# Mutating an antibody against a bacterial HIT protein

Our target was a bacterial HIT domain-containing protein, a member of the histidine triad family. The site lay toward its N-terminus, where a short helix leads through a loop into a strand.

The target sequence: MDCLFCKIVAKDIPSQTIVETDHVIVIPDIAPKAKVHVLAIPKQHLVTFTDFTDDTKSIMGELTMAVKQAVQQLGIAESGYKVIVNNGRDGGQAVPHLHMHVLGGERVKGVT

The starting antibody Fv: VH: EVQLVESGGGLVKPGGSLKLSCAASGFTFKDYYMSWVRQTPEKRLEWVAMISGKGDKTYYPDSVKGRFTISRDNAKNTLYLQMSSLRSEDTAMYYCARLDYVGVAAYWGQGTLVTVSA VL: DIQMTQSPASQSASLGESVTITCLASQTVDRILAWYQQKPGKSPQLLIYAAKRLADGVPSRFSGSGSGTKFSFKISSLQAEDFVSYYCQQSFSTPFTFGGGTKLEIK

Structure prediction before any mutation:
């Protein structure tokens, strides 16, 4: 199982680390769709929202708090940002590891 | 402006030691993996060390493992390479690099020359 | 270790021509492949990352393609300043390895 995001979490593939908590890492998207485009990624390998259980549901709170820290550090907390989670093929999920896109720094248009 | 300035290169005899420094500015140093890359007289590029932003993970190729130690001081925005048991094949220009975009070296210093000869 | 075999080692070409440089990886590197330019006496400079994405400020005559084990780097409409050296590098798996380089010479 070669998950790109699991390799980044393990620090086997380098990435700029904007925020790192015990459970979440926030990194730049390599193909940004906005002036600011980052990914909030849980360290635990979950694929989509349907993989959450009662034991893992707190990870959404951890993701939310990491996004809060990231948008404050990136200077887009006041101007605003869009958060997108793509689930599965029809949702446009390119990497099968749950991740939140955070887009801002300009008016975000055309993101599907 | 991102700047990386290496220092500490020079002439050293085989078996000797040398410590390289790289002063970083113009970016949030602690957020980035950093690397040392060397270029031999034959113009081959060789990755020789990598360190995570926190400094909690380091990586070396077998050619230098056990002889080279990468480290960083995030309070001083400085990257280091401690080299020991130097050999003639370690003669190279040593570059400090900031790693972006899944490990690509987007920014390089100008290099510092290390010459190992009897 | 993943070996990167870069070809050709040298290439002659004329202004305005196009050239293609190839890198082969001994194992898959997904799309985690970069291309660097190095002018004489200077450090390498990033041109292409993630196999096909242009670094900021890089002219559109440079392009990259490929995934897995085979990658191509192309320069269209060669300019005088393009006759320098080029290297590929994988950063998918440590140790990160470079191709042997290609020196591009004016004919």
């Amino acid at each position: 199982m070669d998950c790109l995001f699991c390799k980044i979490v393990a620090k086997d593939i380098p990435s700029q680390t904007i925020v790192e908590t015990d459970h979440v890492i926030v990194i730049p998207d390599i193909a940004p769709k906005a002036k600011v485009h980052v990914l909030a990624i849980p360290k635990q390998h979950l694929v989509t929202f349907t993989d959450f259980t009662d034991d893992t549901k707190s990870i959404m709170g951890e993701l939310t708090m990491a996004v809060k820290q990231a948008v404050q550090q990136l200077g887009i907390a006041e101007s605003g940002y869009k958060v997108i989670v793509n689930n599965g093929r029809d949702g446009g999920q390119a990497v099968p590891h749950l991740h939140m896109h955070v887009l801002g720094g300009e008016r975000v248009k055309g993101v599907t | 402006e991102v700047q990386l300035v290496e220092s500490g290169g020079g002439l050293v005899k085989p078996g000797g030691s040398l410590k390289l420094s790289c002063a970083a500015s113009g970016f949030t140093f602690k957020d980035y993996y950093m690397s040392w890359v060397r270029q031999t007289p034959e113009k081959r590029l060789e990755w020789v060390a990598m360190i995570s932003g926190k400094g909690d993970k380091t990586y070396y190729p077998d050619s230098v493992k056990g002889r080279f130690t990468i480290s960083r001081d995030n309070a001083k925005n400085t990257l280091y390479l401690q080299m020991s048991s130097l050999r003639s094949e370690d003669t190279a220009m040593y570059y400090c690099a900031r790693l972006d975009y899944v490990g690509v070296a987007a920014y390089w210093g100008q290099g510092t020359l290390v010459t190992v000869s009897a | 270790d993943i070996q990167m075999t870069q070809s050709p080692a040298s290439q002659s070409a004329s202004l305005g021509e196009s050239v293609t440089i190839t890198c082969l990886a001994s194992q898959t590197v997904d799309r985690i492949l970069a291309w660097y330019q190095q002018k004489p006496g200077k450090s390498p400079q990033l041109l292409i990352y993630a196999a096909k994405r242009l670094a900021d400020g890089v002219p559109s005559r440079f392009s990259g393609s490929g995934s897995g084990t085979k990658f191509s780097f192309k320069i269209s409409s060669l300019q005088a300043e393009d006759f320098v050296s080029y290297y590929c590098q994988q950063s998918f798996s440590t140790p990160f390895t470079f191709g042997g380089g290609t020196k591009l010479e004016i004919k």

Residues are numbered sequentially along each chain, not by an antibody convention. The target offered hydrophobic side chains at L4, I13, P14 and I30, with charged and polar ones such as K7, K11, D12 and Q16 among them. All structures were computed, and effects on binding were judged by a model's score for the interface, with nothing measured.

## Heavy-chain D56W

We begin in CDR-H2, where heavy-chain D56 formed a salt bridge with target K11. The mutant replaced it with tryptophan.

Predicted binding was greatly reduced, and the model could not place the antibody reliably. Both the lost charge and the bulky ring were plausible causes, and this mutant could not separate them.

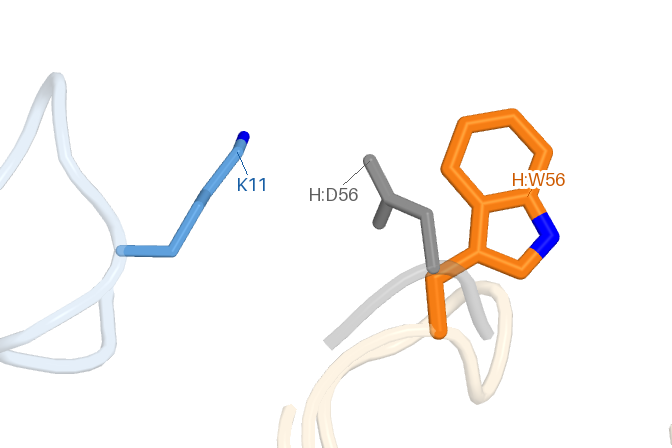
Heavy-chain D56W near target K11, with the old side chain in gray, the new one in orange and target residues in blue. Dashes in these pictures mark polar contacts in a single prediction; the text counts only contacts that most of the models share.

## Light-chain Y49R

Light-chain Y49, a framework residue, made a hydrogen bond to the backbone of target I30. Here it became arginine.

This mutant was inferior by the score and had no dependable binding geometry. Arginine can donate hydrogen bonds too, but a flexible, charged chain may have been a poor substitute for a hydroxyl held on a rigid ring.

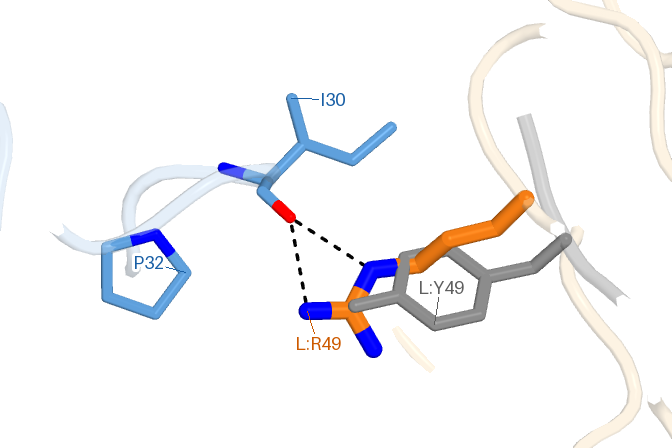
Light-chain Y49R with target I30 and P32.

## Heavy-chain Y33I

In CDR-H1, heavy-chain Y33 rested against target K11 and P14. Isoleucine took its place.

Computed binding went down sharply, leaving the arrangement of the complex uncertain. Aromatic faces pair well with proline rings and the hydrocarbon part of lysine, and a shorter, branched side chain probably could not cover both.

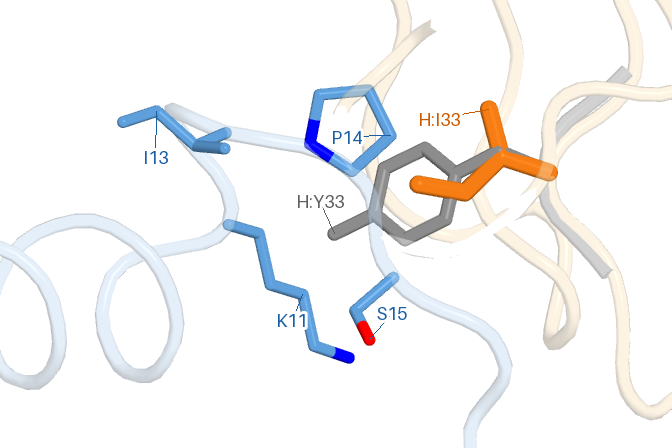
Heavy-chain Y33I laid onto the earlier design's pose, with target K11, I13, P14 and S15.

## Heavy-chain V102L + light-chain F92W

Next, two hydrophobic residues were enlarged. Heavy-chain V102 in CDR-H3 touched target I13 and shared a backbone hydrogen bond with target P14. Light-chain F92 in CDR-L3 lay against target K7.

Predicted binding improved, and the pair was carried forward. Heavy-chain L102 kept the backbone bond and now reached target L4 and I30 in place of I13. Light-chain W92 spread across target D2, L4, K7 and I13, and its backbone hydrogen-bonded to K7. Fuller coverage of this largely hydrophobic patch was the likely benefit, though neither mutation could be credited alone.

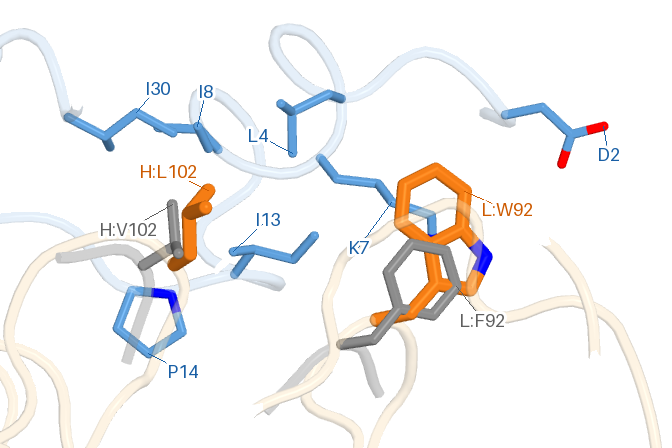
Heavy-chain V102L + light-chain F92W with target D2, L4, K7, I8, I13, P14 and I30.

## Heavy-chain G103L

One step along CDR-H3, heavy-chain G103 also made a backbone hydrogen bond with target P14. It was changed to leucine.

The mutation was predicted to be strongly deleterious, and no convincing complex emerged. Glycine allows close approach and unusual backbone angles, so a side chain here may have crowded the target or reshaped the loop.

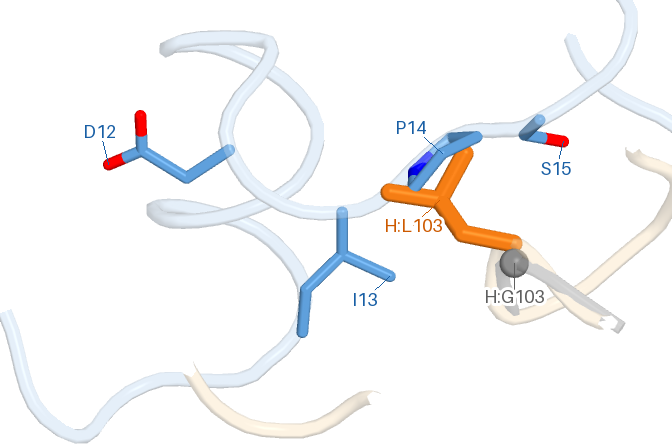
Heavy-chain G103L laid onto the earlier design's pose, with target D12, I13, P14 and S15.

## Light-chain W92K

Now back to light-chain W92, which covered target D2, L4, K7 and I13. This mutant put lysine there.

By the score, it was far inferior to the best design so far. The lysine formed a salt bridge with target D2 and kept the backbone bond to target K7, but the ring's packing was gone. An exposed ion pair apparently could not repay the loss of so much buried surface.

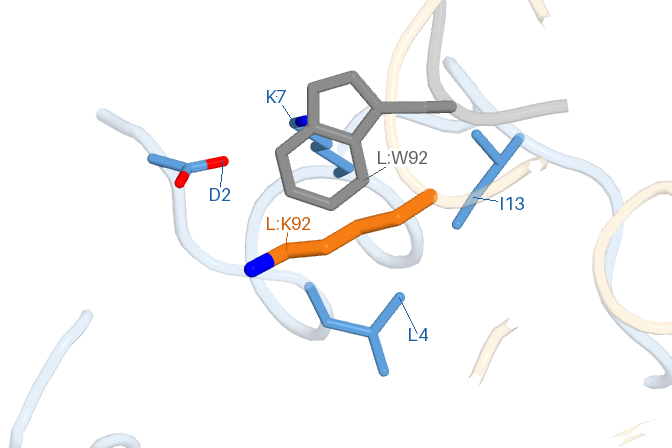
Light-chain W92K with target D2, L4, K7 and I13.

## Heavy-chain Y33N

Heavy-chain Y33, the ring against target K11 and P14, was next exchanged for asparagine.

Predicted binding fell steeply, and the model settled on no trustworthy pose. With both a polar and a hydrophobic replacement faring badly, the tyrosine's size and flat shape seemed to matter.

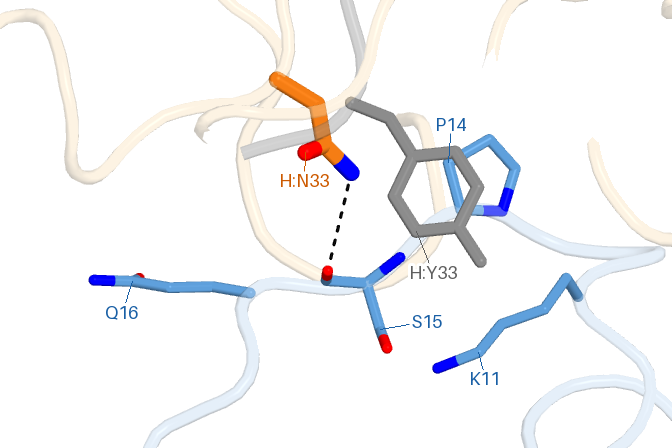
Heavy-chain Y33N with target K11, P14, S15 and Q16.

## Heavy-chain Y33T + G103S

This mutant put small hydroxyl-bearing residues at two heavy-chain positions: Y33, which touched target K11 and P14, and G103, whose backbone bonded to that same proline.

The combination was predicted to be highly deleterious, with the docking left in doubt. Removing the ring could have been enough, so we did not learn whether serine alone was tolerated in place of the glycine.

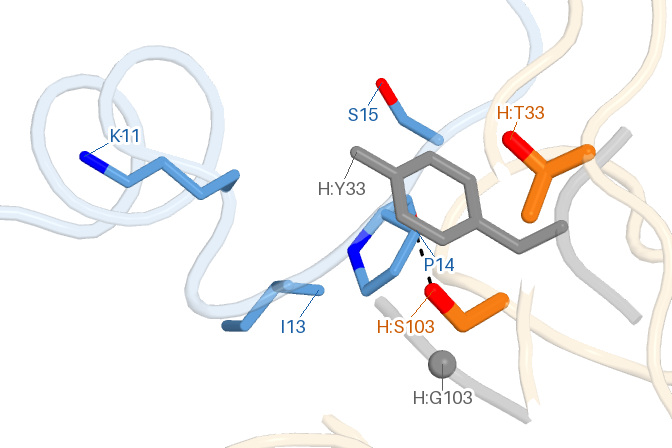
Heavy-chain Y33T + G103S with target K11, I13, P14 and S15.

## Light-chain I32Y + Y49N

Light-chain I32, in CDR-L1, touched target L4, while light-chain Y49 bonded to the backbone of target I30. The first grew to tyrosine and the second shrank to asparagine.

Computed binding dropped a long way, and there was no reliable structure to interpret. The new ring may have crowded target L4, or the asparagine may have fallen short of target I30.

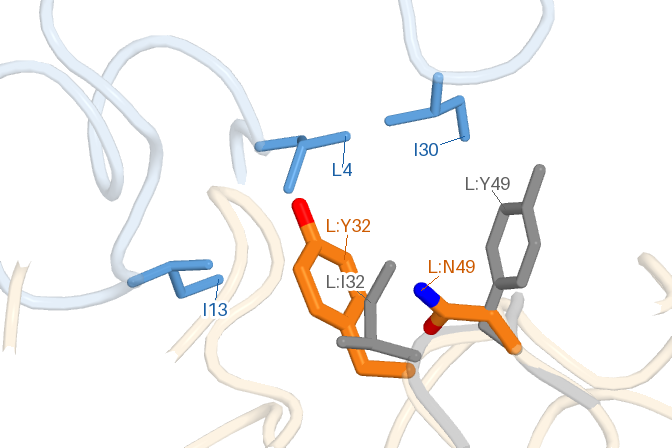
Light-chain I32Y + Y49N laid onto the earlier design's pose, with target L4, I13 and I30.

## Heavy-chain D31F + Y33V

Both of these mutations lay in CDR-H1. Heavy-chain D31 shared a backbone hydrogen bond with target T17, and heavy-chain Y33 lay against target K11 and P14.

The mutant scored far below the best design so far, and its placement was unresolved. A backbone bond can in principle survive a side-chain swap, so the missing tyrosine was the readier suspect, although the phenylalanine's effect remained unknown.

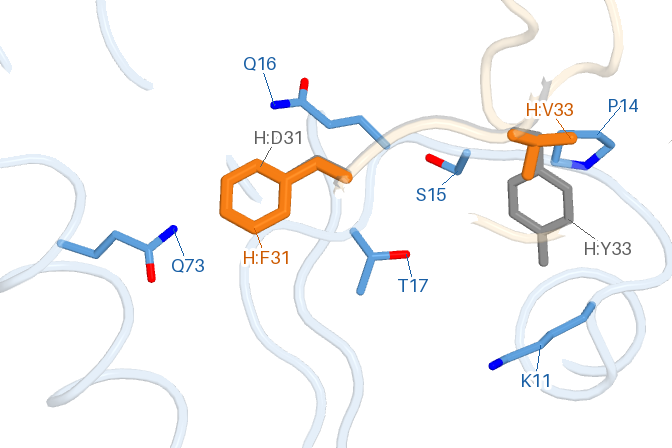
Heavy-chain D31F + Y33V laid onto the earlier design's pose, with target K11, P14, S15, Q16, T17 and Q73.

## Heavy-chain Y33I + light-chain S91M

Isoleucine again replaced heavy-chain Y33 beside target K11 and P14. This time methionine also replaced light-chain S91, a CDR-L3 residue that only grazed target I13.

Predicted binding was much reduced, again without a credible pose. The isoleucine had done the same by itself, so we could say only that methionine did not rescue it.

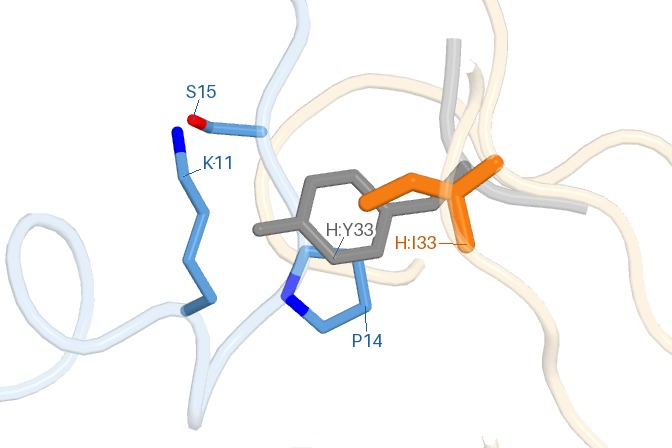
Heavy-chain Y33I with target K11, P14 and S15.

## Light-chain Y49K

Light-chain Y49, the hydrogen-bond partner of the target I30 backbone, now became lysine.

Computed binding went down. The lysine found no lasting contact with the target. Elsewhere, heavy-chain Y101 gained a contact with target I27, while heavy-chain Y32 lost its hydrogen bond to target Q16. As with arginine and asparagine, the replacement probably lacked the tyrosine's combination of reach and rigidity.

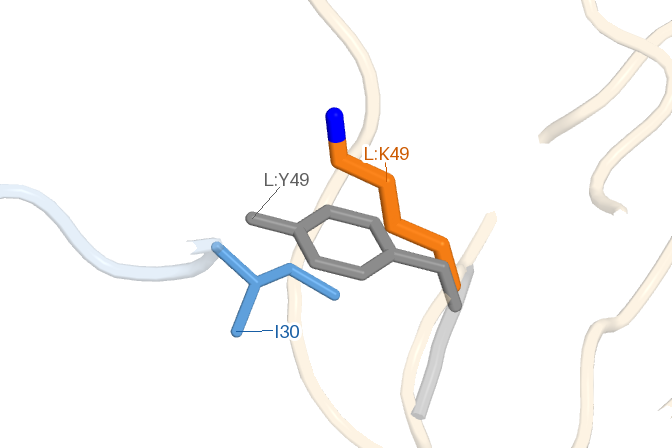
Light-chain Y49K with target I30.

## Heavy-chain L99I

Heavy-chain L99, in CDR-H3, pressed against target P14. Changing it to isoleucine kept the size and moved the branch point closer to the backbone.

This was predicted to be severely deleterious. The isoleucine still touched target P14, but heavy-chain Y33 lost contact with target K11, and heavy-chain Y59 lost its hydrogen bond to target D12. The altered shape may have shifted how the whole target loop was seated.

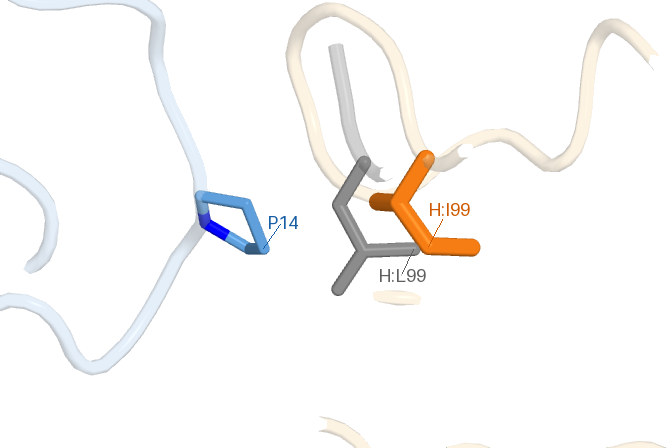
Heavy-chain L99I with target P14.

## Light-chain S91Y + F96M

In CDR-L3, light-chain S91 brushed target I13 and light-chain F96 sat against target P14. The mutant added a ring at the first position and removed one at the second.

It was markedly inferior by the score, and the model was unsure how the partners met. Crowding by the tyrosine or poorer packing around the proline could each have been responsible.

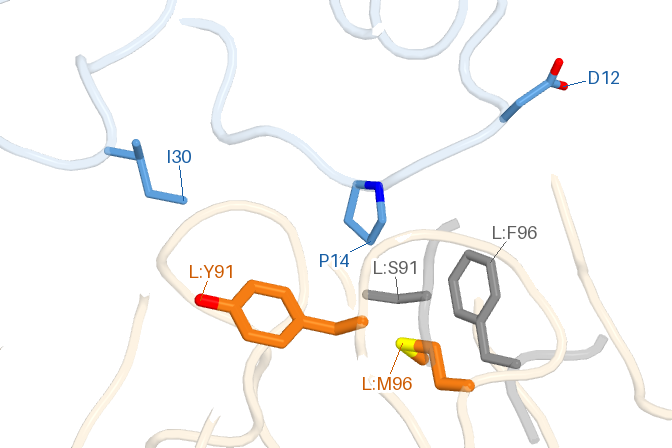
Light-chain S91Y + F96M with target D12, P14 and I30.

## Heavy-chain Y101S

Heavy-chain Y101, in CDR-H3, leaned on target I30. Here it was cut back to serine.

Computed binding went up, and this mutant became the best design so far. The serine made only glancing contact with target P14, S15, P28 and I30, which did not explain the gain. Perhaps the smaller residue let the loop settle more comfortably.

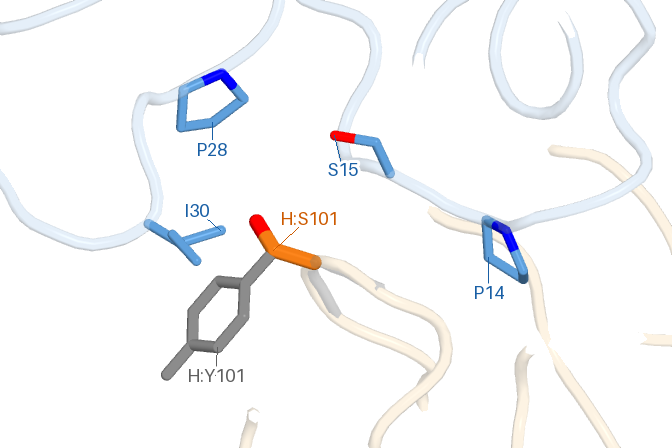
Heavy-chain Y101S with target P14, S15, P28 and I30.

## Heavy-chain Y32L

In CDR-H1, heavy-chain Y32 both lay against target Q16 and hydrogen-bonded to it. Leucine was substituted.

Predicted binding was reduced. Leucine still touched the glutamine but had no polar group to bond with it. The backbone bonds from heavy-chain D31 to target T17 and from heavy-chain G103 to target P14 also disappeared, suggesting that the tyrosine helped keep this stretch aligned.

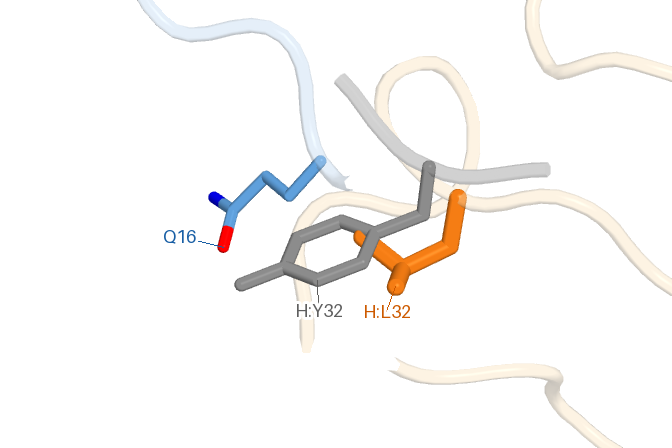
Heavy-chain Y32L with target Q16.

## Heavy-chain S52T

Heavy-chain S52, in CDR-H2, made only marginal contact with target K11. Threonine added a methyl group.

The mutation was predicted to be beneficial and was kept. Threonine nestled against target K11, and heavy-chain Y33 gained a hydrogen bond to that lysine's backbone, while the salt bridge from heavy-chain D56 was lost. A snug fit around the lysine apparently mattered more than the ion pair, which hinted that bulk had contributed to the result for heavy-chain D56W.

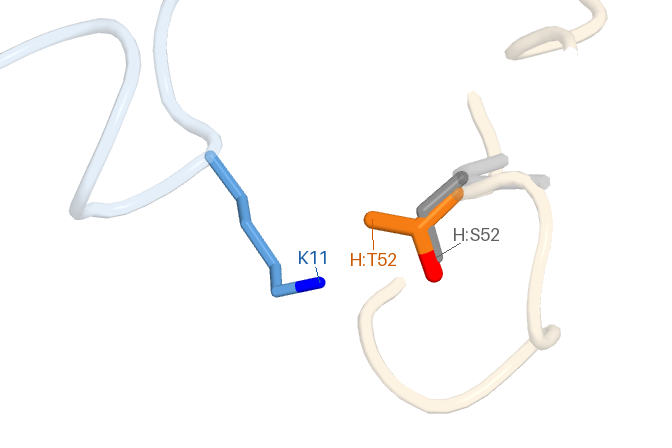
Heavy-chain S52T with target K11.

## What this target wants from a binder

The best design overall carried heavy-chain S52T + Y101S + V102L and light-chain F92W. Its predicted binding was far better than that of the starting antibody, and its interface was modelled with confidence.

The final sequence: VH: EVQLVESGGGLVKPGGSLKLSCAASGFTFKDYYMSWVRQTPEKRLEWVAMITGKGDKTYYPDSVKGRFTISRDNAKNTLYLQMSSLRSEDTAMYYCARLDSLGVAAYWGQGTLVTVSA VL: DIQMTQSPASQSASLGESVTITCLASQTVDRILAWYQQKPGKSPQLLIYAAKRLADGVPSRFSGSGSGTKFSFKISSLQAEDFVSYYCQQSWSTPFTFGGGTKLEIK

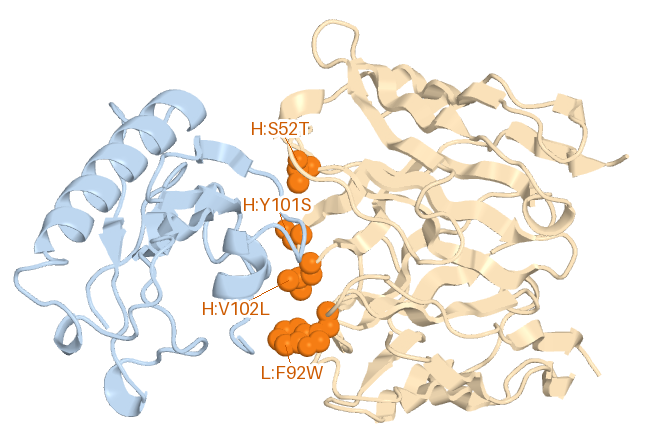
The final complex, with the target in pale blue, the binder in pale orange and the side chains that differ from the start as orange spheres.

The predictions favored a close fit around target K11 and P14. The proline was enclosed by heavy-chain Y33, M50 and L99 and light-chain F96, with backbone bonds from heavy-chain L102 and G103. The lysine was held by heavy-chain Y33, T52, K57 and Y59. Here the preferred choices on the heavy chain were tyrosine at 33, threonine at 52, leucine at 99 and glycine at 103.

Over target L4, I13 and I30, the model favored generous hydrophobic side chains, namely light-chain W92 together with heavy-chain L102, alongside a small residue at heavy-chain 101. At the edges, it preferred tyrosines that could hydrogen-bond: heavy-chain Y32 to target Q16, and light-chain Y49 to the backbone of target I30.

The predictions argued against removing those tyrosines or heavy-chain Y33, adding bulk at heavy-chain 56 or 103, moving the branch at heavy-chain 99, and trading the broad ring of light-chain W92 for a salt bridge.